The target was a phospholipid binding protein from Legionella: MRINLFRKLFLTMIFTLLMGCQGYNAAGGIFNFPLQSSDESLQAAVSETLRNHKLLRDAPLHVEVANGVVYLSGYVKTIRQSDTAAELAGKINGVKYVQNDIVVRK

The starting nanobody, numbered sequentially rather than by an antibody scheme: EVQLVESGGGLVQPGGSLTLSCAASGSTFSDYNMAWYRQAPGKKRELVAGIFTDGETLYMDSVKGRFTISRDNAKNSVYLQMNSLRAEDTAVYYCAAQGKDRGYFSASSSYWGQGTLVTVSS

The predicted pose of the binder on its target:
């Protein structure tokens, strides 16, 4: 059994709750938010995780996600920071691969 | 603990085909997610294709539709069928093994073979 199936289901549930699937009676929801954008939810989760980590919060990092692949770019000062960013991103449910294009400078 | 030996690399013309093989030993092969990575001169090593223990596959967009990864647990082997080869496919190709407890591929936690060179040139 693969963790990615659980991650996909979890992210779908979170996105559905934000878009108001359970709230279809409440809103006539005006959000023009794409419901099937699980990559956007992964991007937000990865970005939040990196921004909150003490080694990475001050580093200018960029996150893009496509089809479960996380693309990391930007700059850090140490190899440890780069490796930490990739490891944290990979542990997020729904991520299948992390392409680490972070540049280590200084 | 896991030892990997790649074979099948060589010189091939653009549009040609090549099959890479990777033989594993030293551990229970069926417990490993397997992948092919490649490294072109002056570039970082990048994932090409992966195959999980349950047979699910992942392909990078640059090779999707041209390359096929497969595994044979009875032979402790993983294969990469490469069709419609292009000059930009020239690289050293590495077999990688990663314990099945991970739900994702990562270069930093993999066991590696020594690589096999693929050259696509006219």
């Amino acid at each position: 059994m693969r963790i990615n199936l659980f991650r996909k289901l979890f992210l779908t549930m979170i996105f559905t709750l934000l878009m108001g699937c359970q709230g279809y009676n409440a809103a006539g929801g005006i959000f023009n938010f794409p419901l099937q954008s699980s990559d956007e939810s992964l991007q937000a989760a990865v970005s939040e995780t990196l921004r909150n980590h003490k080694l990475l919060r001050d580093a200018p990092l960029h996150v893009e996600v496509a089809n479960g692949v996380v693309y990391l770019s930007g700059y850090v000062k140490t190899i440890r920071q780069s490796d930490t960013a990739a490891e944290l991103a990979g542990k997020i449910n729904g991520v299948k691969y992390v392409q680490n294009d972070i540049v280590v400078r200084k | 603990e896991v030892q990997l030996v790649e074979s099948g690399g060589g010189l091939v013309q653009p549009g040609g085909s090549l099959t890479l093989s990777c033989a594993a030993s030293g551990s229970t092969f069926s417990d490993y997610n397997m992948a092919w990575y490649r490294q072109a001169p002056g570039k970082k090593r990048e994932l090409v294709a992966g195959i999980f223990t349950d047979g699910e596959t992942l392909y990078m967009d640059s090779v999707k539709g041209r390359f096929t990864i497969s595994r044979d647990n009875a032979k402790n082997s993983v294969y990469l069928q490469m069709n419609s080869l292009r000059a930009e496919d020239t690289a050293v190709y590495y077999c990688a093994a990663q314990g099945k407890d991970r739900g994702y591929f990562s270069a930093s936690s993999s066991y590696w073979g020594q690589g096999t060179l693929v050259t696509v040139s006219s």

All structures and outcomes here were computed, not measured, so real binding may differ.

The first mutant combined F52L and L58V in CDR2 with Y104V in CDR3. The starting nanobody, which served as the reference, had no reliable pose, so what these residues touched was unknown. Against the target, the mutant was predicted to perform worse than the reference. All three side chains had shrunk, but its pose was also uncertain and offered no explanation.

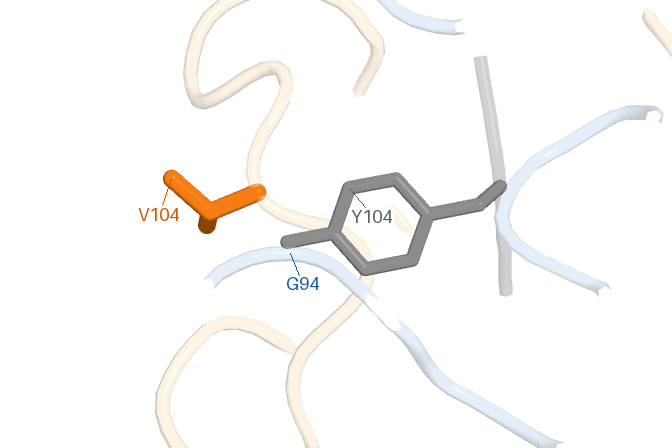
Y104V near target G94, with the old binder laid onto the new pose, the old side chain gray, the new one orange and target residues blue. Dashes in these pictures mark polar contacts in a single prediction; the description keeps to bonds found in a majority of the models.

Next came F52W and L58V in CDR2 with G103V in CDR3, again at positions without known partners. In the prediction, these swaps appeared to impair binding. The mutant was not placed reliably either, and no single swap could be blamed.

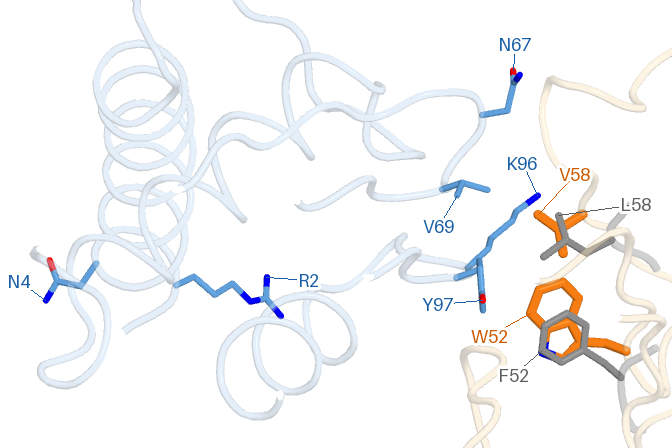
L58V and F52W, with target residues including V69, K96 and Y97.

E56D shortened an acidic side chain in CDR2, while R102I removed a positive charge from CDR3. Neither old residue had an assignable contact. Predicted affinity stayed about level with the reference. The pose remained unresolved, and the pair was not kept.

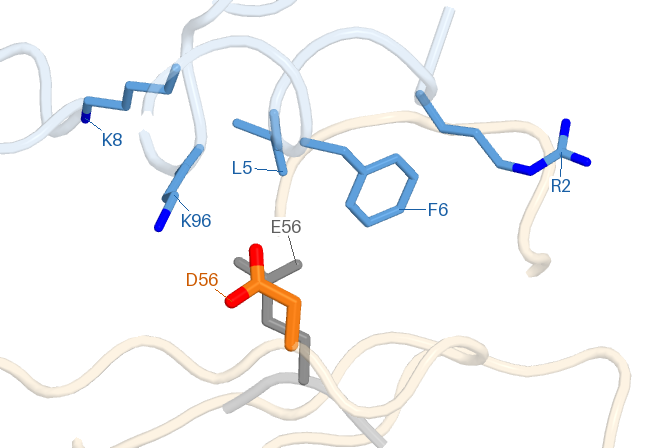
E56D with target R2, L5, F6, K8 and K96.

R102P alone replaced the same arginine with proline. Placed in the reference, it left modelled binding roughly where it was. Proline restricts the backbone, but here it brought no settled pose and was set aside.

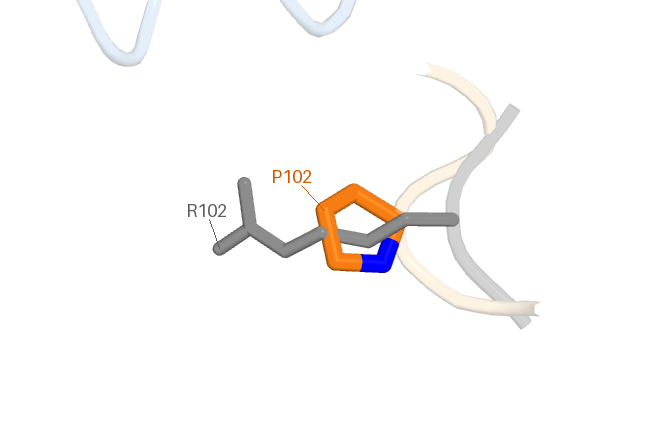
R102P, with no target residue close enough to be drawn.

Another mutant added an aromatic ring to CDR2 with E56Y and removed two from CDR3 with Y104T and F105Q, all at positions with undefined contacts. Once these were introduced, the nanobody was expected to be a weaker binder. Its placement was too doubtful to show why.

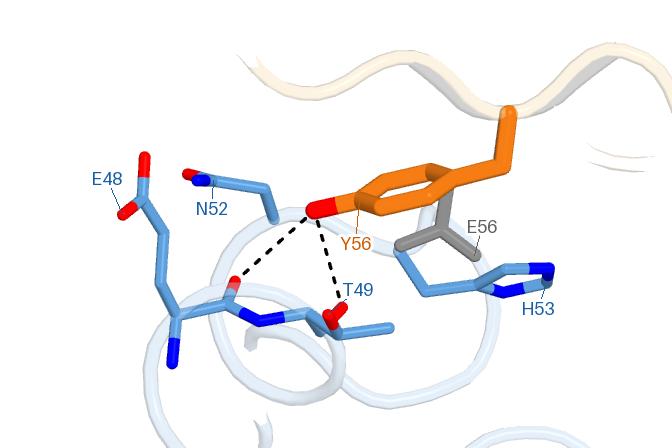
E56Y with target E48, T49, N52 and H53, the old binder laid onto the new pose.

L58D put a charge into CDR2, while D101V removed one from CDR3 and G103T replaced a flexible glycine. The old residues' partners were likewise unknown. As modelled, this mutant engaged the target less strongly than the reference did. No dependable contacts emerged to account for that.

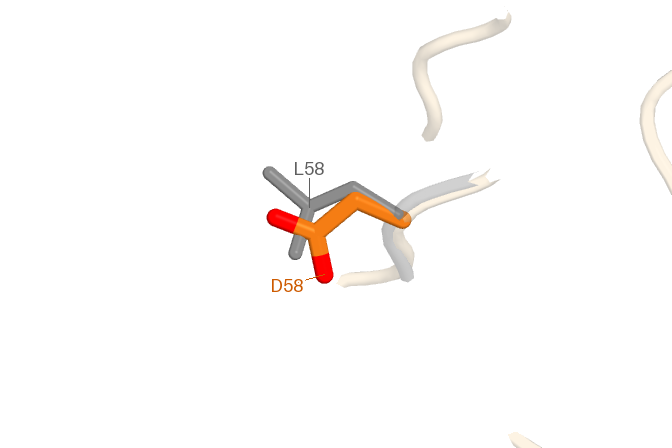
L58D, the old binder laid onto the new pose, with no target residue near enough to draw.

E56Q and G103V were then paired, still in the unplaced starting nanobody. The mutant was predicted to perform on par with the reference. It had no clear pose and was not kept, but it hinted that the second mutant's loss came from F52W or L58V, unless E56Q was masking a cost of G103V.

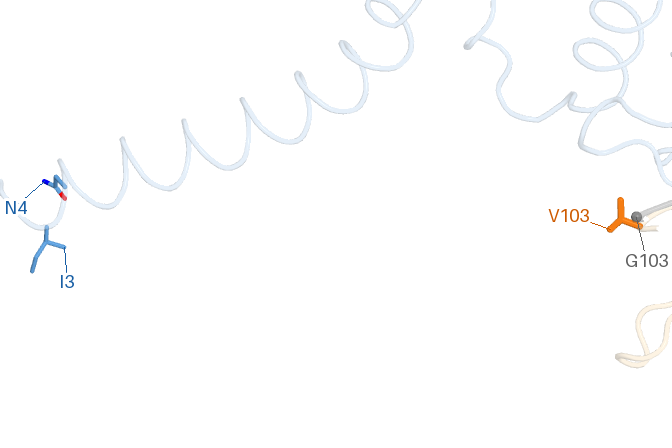
G103V with target I3 and N4.

D54S removed an acidic group from CDR2, and G99P replaced a glycine in CDR3. Neither old residue had known contacts. The pair appeared to improve computed binding, and this mutant became the reference. Neither S54 nor P99 touched the target consistently, so contacts did not explain the gain. Proline may have steadied the loop, or losing the charge may have helped, but the swaps were not separated.

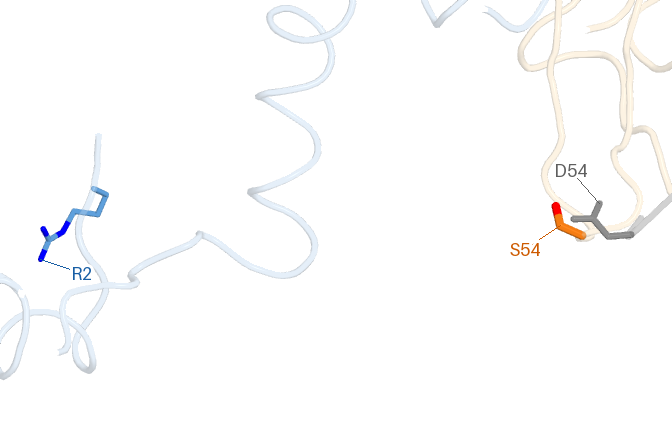
D54S with target R2.

R102I was then tried alone in this reference, where R102 made no lasting contact with the target. Predicted affinity rose, and the swap was carried forward. I102 also found no steady partner, but binder framework residue K44 gained a hydrogen bond to the backbone of target N100, in a strand. The benefit was probably indirect. It may also have depended on the background, since R102P, and R102I with E56D, had changed little in the starting nanobody.

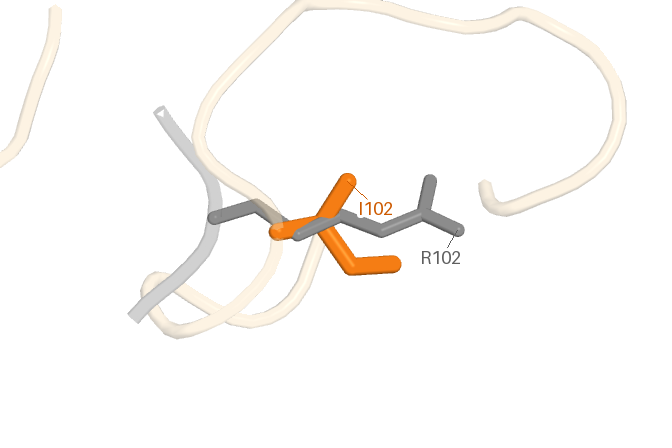
R102I, with no target residue within drawing range.

Q98T, F105I and A107P all fell in CDR3. Binder F105 had formed a backbone-to-backbone hydrogen bond with target K96 and rested against target Y97, where a loop runs into a strand, while Q98 and A107 had no regular partners. Placed in the reference, the three swaps shifted predicted binding favorably by a large margin, and all were kept.

I105 preserved both of the old contacts, P107 now lay against target Y97, and binder F52 gained contact with target K96. A proline ring sits well on an aromatic face and also stiffens a loop, which made P107 a plausible contributor, although no swap was tested alone.

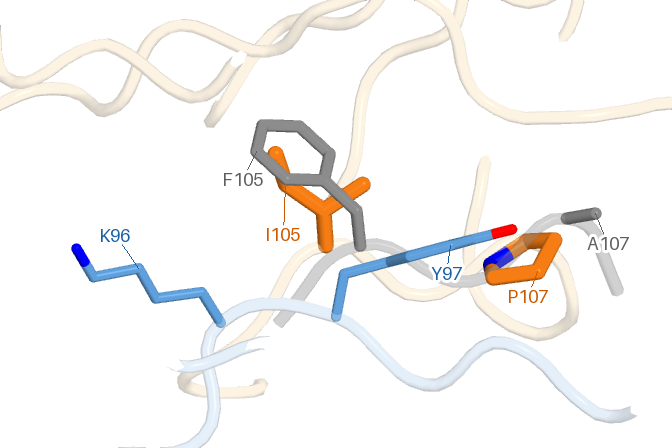
F105I and A107P with target K96 and Y97.

F52V replaced the CDR2 phenylalanine that now leaned on target K96. With it, the nanobody became a far weaker binder in the prediction. V52 held no steady contact, and binder L58 lost its contact with target V69. Lysine has a long hydrocarbon stem that a ring can cover, and valine was probably too short to do the same.

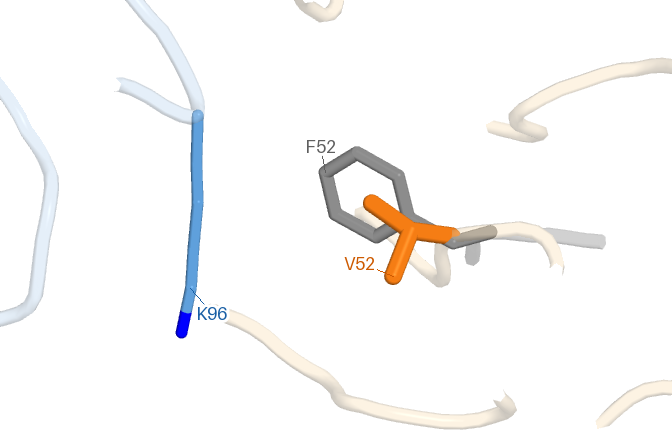
F52V with target K96.

E56Y and P107V altered the binder glutamate that formed a salt bridge with target K96 and the proline that sat on target Y97. This mutant was modelled as engaging the target much less strongly than the reference did. The pose shifted, with Y56 meeting target P60 and V107 only grazing target Q43 and E64. Binder L58 came off target K96, and binder M60 came off target V69 and Y71. The lost packing likely mattered, though either swap could have caused the move.

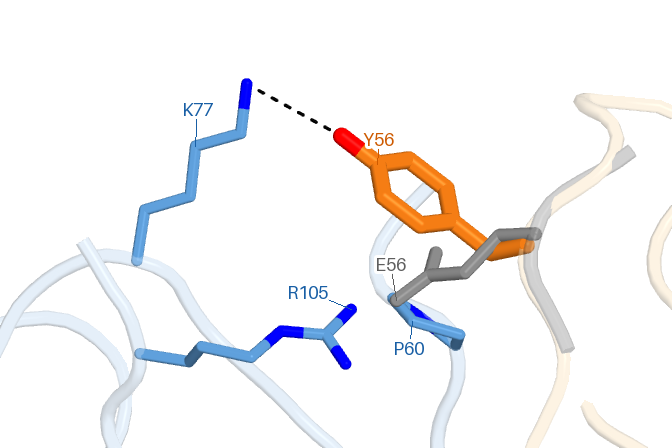
E56Y with target P60, K77 and R105, the old binder laid onto the new pose.

F52D and Y104Q made polar residues of two binder aromatics. Both rings had touched target K96, and Y104 had also covered target G90 in a helix. The mutant was predicted to perform far worse than the reference. It could no longer be placed reliably. An aspartate near a lysine might look attractive, but any charge attraction apparently could not make up for losing both rings.

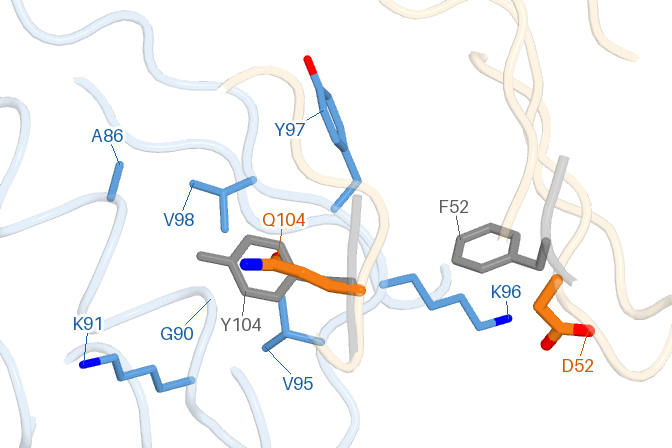
Y104Q and F52D, with target residues including G90, K96 and Y97.

E56Y was next paired with I105Y. Binder E56 had made the salt bridge to target K96, while I105 had bonded to that lysine's backbone and touched target Y97. The swaps appeared to impair computed binding severely. No trustworthy pose remained. Both mutants carrying E56Y on this reference had now lost the original pose, which suggested that a bulky ring fitted poorly there, although each had a second swap.

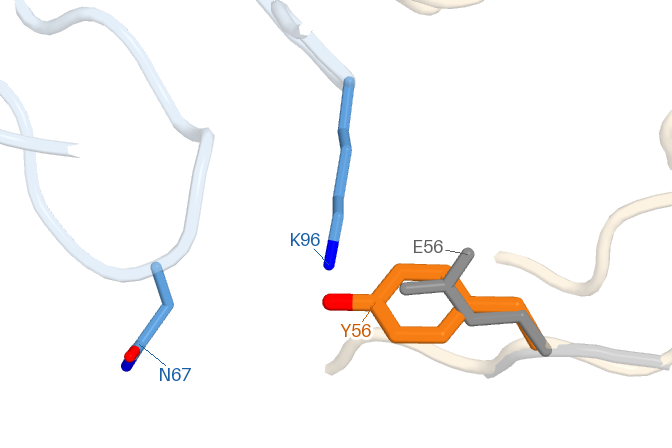
E56Y with target N67 and K96, the mutant laid onto the earlier design's pose.

F52W, L58W and Y104T changed three binder residues around target K96, of which L58 also touched target V69 and Y104 touched target G90. Predicted affinity fell sharply relative to the reference. The pose became uncertain. The tryptophans may have crowded the site, or threonine may have covered too little of it.

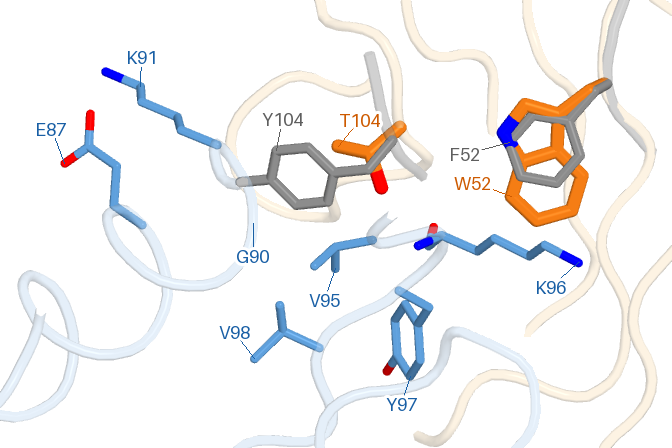
Y104T and F52W with target residues including G90, K96 and Y97, the mutant laid onto the earlier design's pose.

F52D and I105W replaced the ring against target K96 and the isoleucine that bonded to its backbone while touching target Y97. In the reference, they shifted modelled binding very unfavorably. D52 had no stable contact. W105 kept the backbone bond but lay against target K96 instead of Y97.

Binder L47 gained a backbone hydrogen bond to target Y97, yet binder E56 and L58 lost their hold on target K96, and binder M60 left target V69. The added bond seemingly counted for less than the disturbed packing.

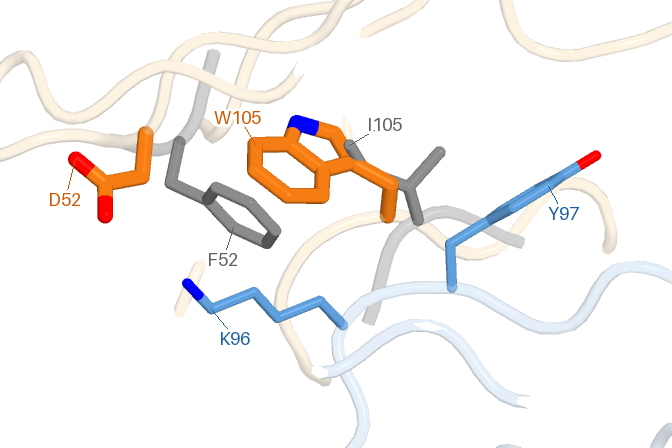
I105W and F52D with target K96 and Y97.

E56D alone shortened the binder side chain that paired with target K96. Once it was introduced, the nanobody was expected to bind neither noticeably tighter nor weaker, and E56 stayed. D56 made no consistent contact, so the salt bridge looked dispensable, as solvent-exposed ones often are. Its loss was therefore unlikely to explain the E56Y results by itself.

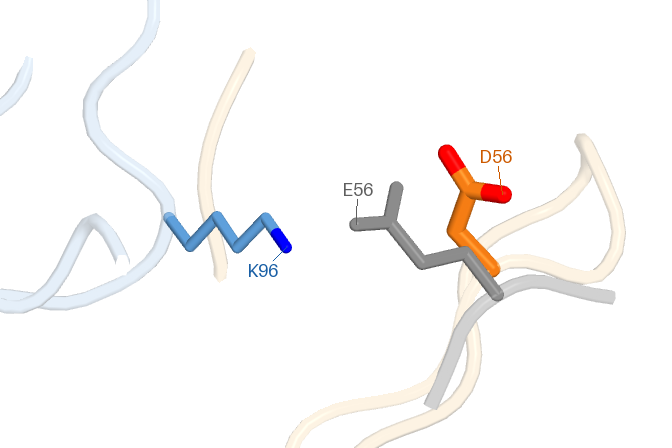
E56D with target K96.

G103M and Y104N changed neighbors in CDR3, where G103 had just brushed target V95 and Y104 had rested on target G90 and K96. The mutant was predicted to engage the target far less strongly than the reference did. M103 only skimmed target N93 and V95. N104 still touched K96 and made a hydrogen bond to the backbone of G90. A helical glycine leaves a shallow patch that suits a flat ring, so asparagine may have been a poor substitute, though replacing the binder's own glycine could also have strained the loop.

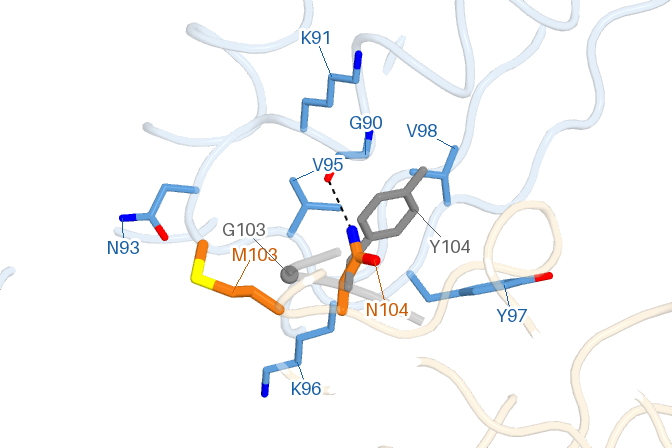
Y104N and G103M, with target residues including G90, N93, V95 and K96.

M34F in CDR1 came with G103Y and I105F. Binder M34 had no steady target contact, G103 lightly touched target V95, and I105 had its backbone bond to target K96 and its contact with Y97. The mutant was predicted to perform worse than the reference. F34 gained no partner, Y103 still only grazed V95, and F105 kept the bond but lost Y97. That loss may have contributed, but phenylalanine had reached Y97 in an earlier background, so the surrounding swaps probably mattered too.

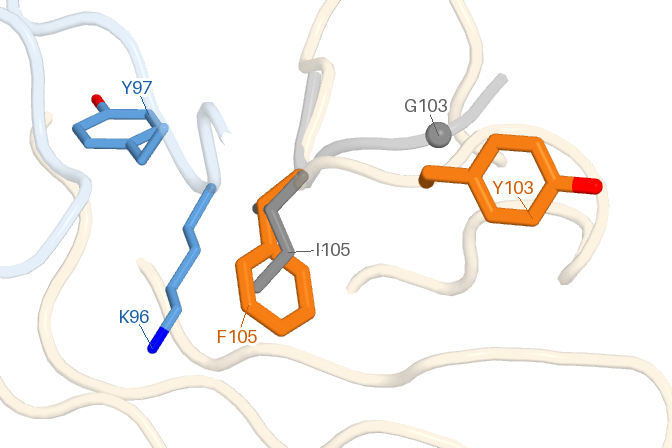
I105F and G103Y with target K96 and Y97.

The best design overall carried D54S, Q98T, G99P, R102I, F105I and A107P, had a confidently modelled interface, and was predicted to bind far better than the start: EVQLVESGGGLVQPGGSLTLSCAASGSTFSDYNMAWYRQAPGKKRELVAGIFTSGETLYMDSVKGRFTISRDNAKNSVYLQMNSLRAEDTAVYYCAATPKDIGYISPSSSYWGQGTLVTVSS

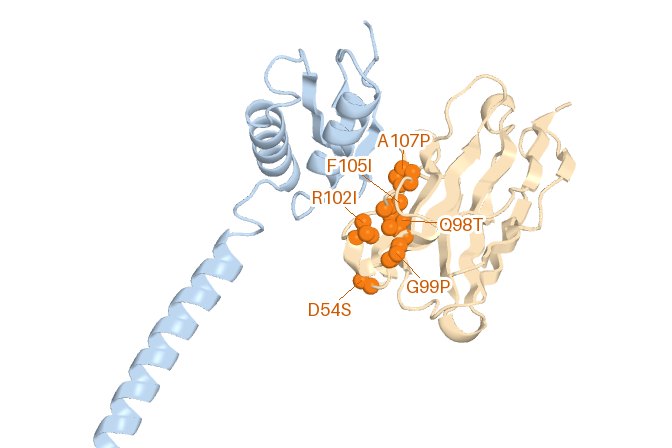
The whole final complex, with the target pale blue, the binder pale orange and side chains that differ from the start as orange spheres.

The predictions favored a binder that surrounded target K96 and Y97 with well-fitted, mostly nonpolar side chains. Around K96, that meant phenylalanine at binder position 52, a leucine at 58 that also reached target V69, and a tyrosine at 104 that also covered target G90. Only position 52 of these was tested alone. Glutamate at 56 added a salt bridge, but aspartate did about as well without it.

Around target Y97, they favored isoleucine at binder position 105, its backbone bonded to K96, and proline at 107. The binder's framework took part too, though it was never varied: Y37, L47 and M60 met target Y97, M60 also reached target V69 and Y71, and K44 bonded to the backbone of target N100. Binder S54, T98, P99 and I102 came with predicted gains despite having no steady contacts.

The predictions argued most directly against shrinking binder F52. More tentatively, because the swaps came in groups, they disfavored tryptophan at 52, replacing L58 or P107, removing the ring at 104, and putting large aromatics at 56 or 105. Mutants that gained a hydrogen bond while giving up packing were predicted to bind much more weakly.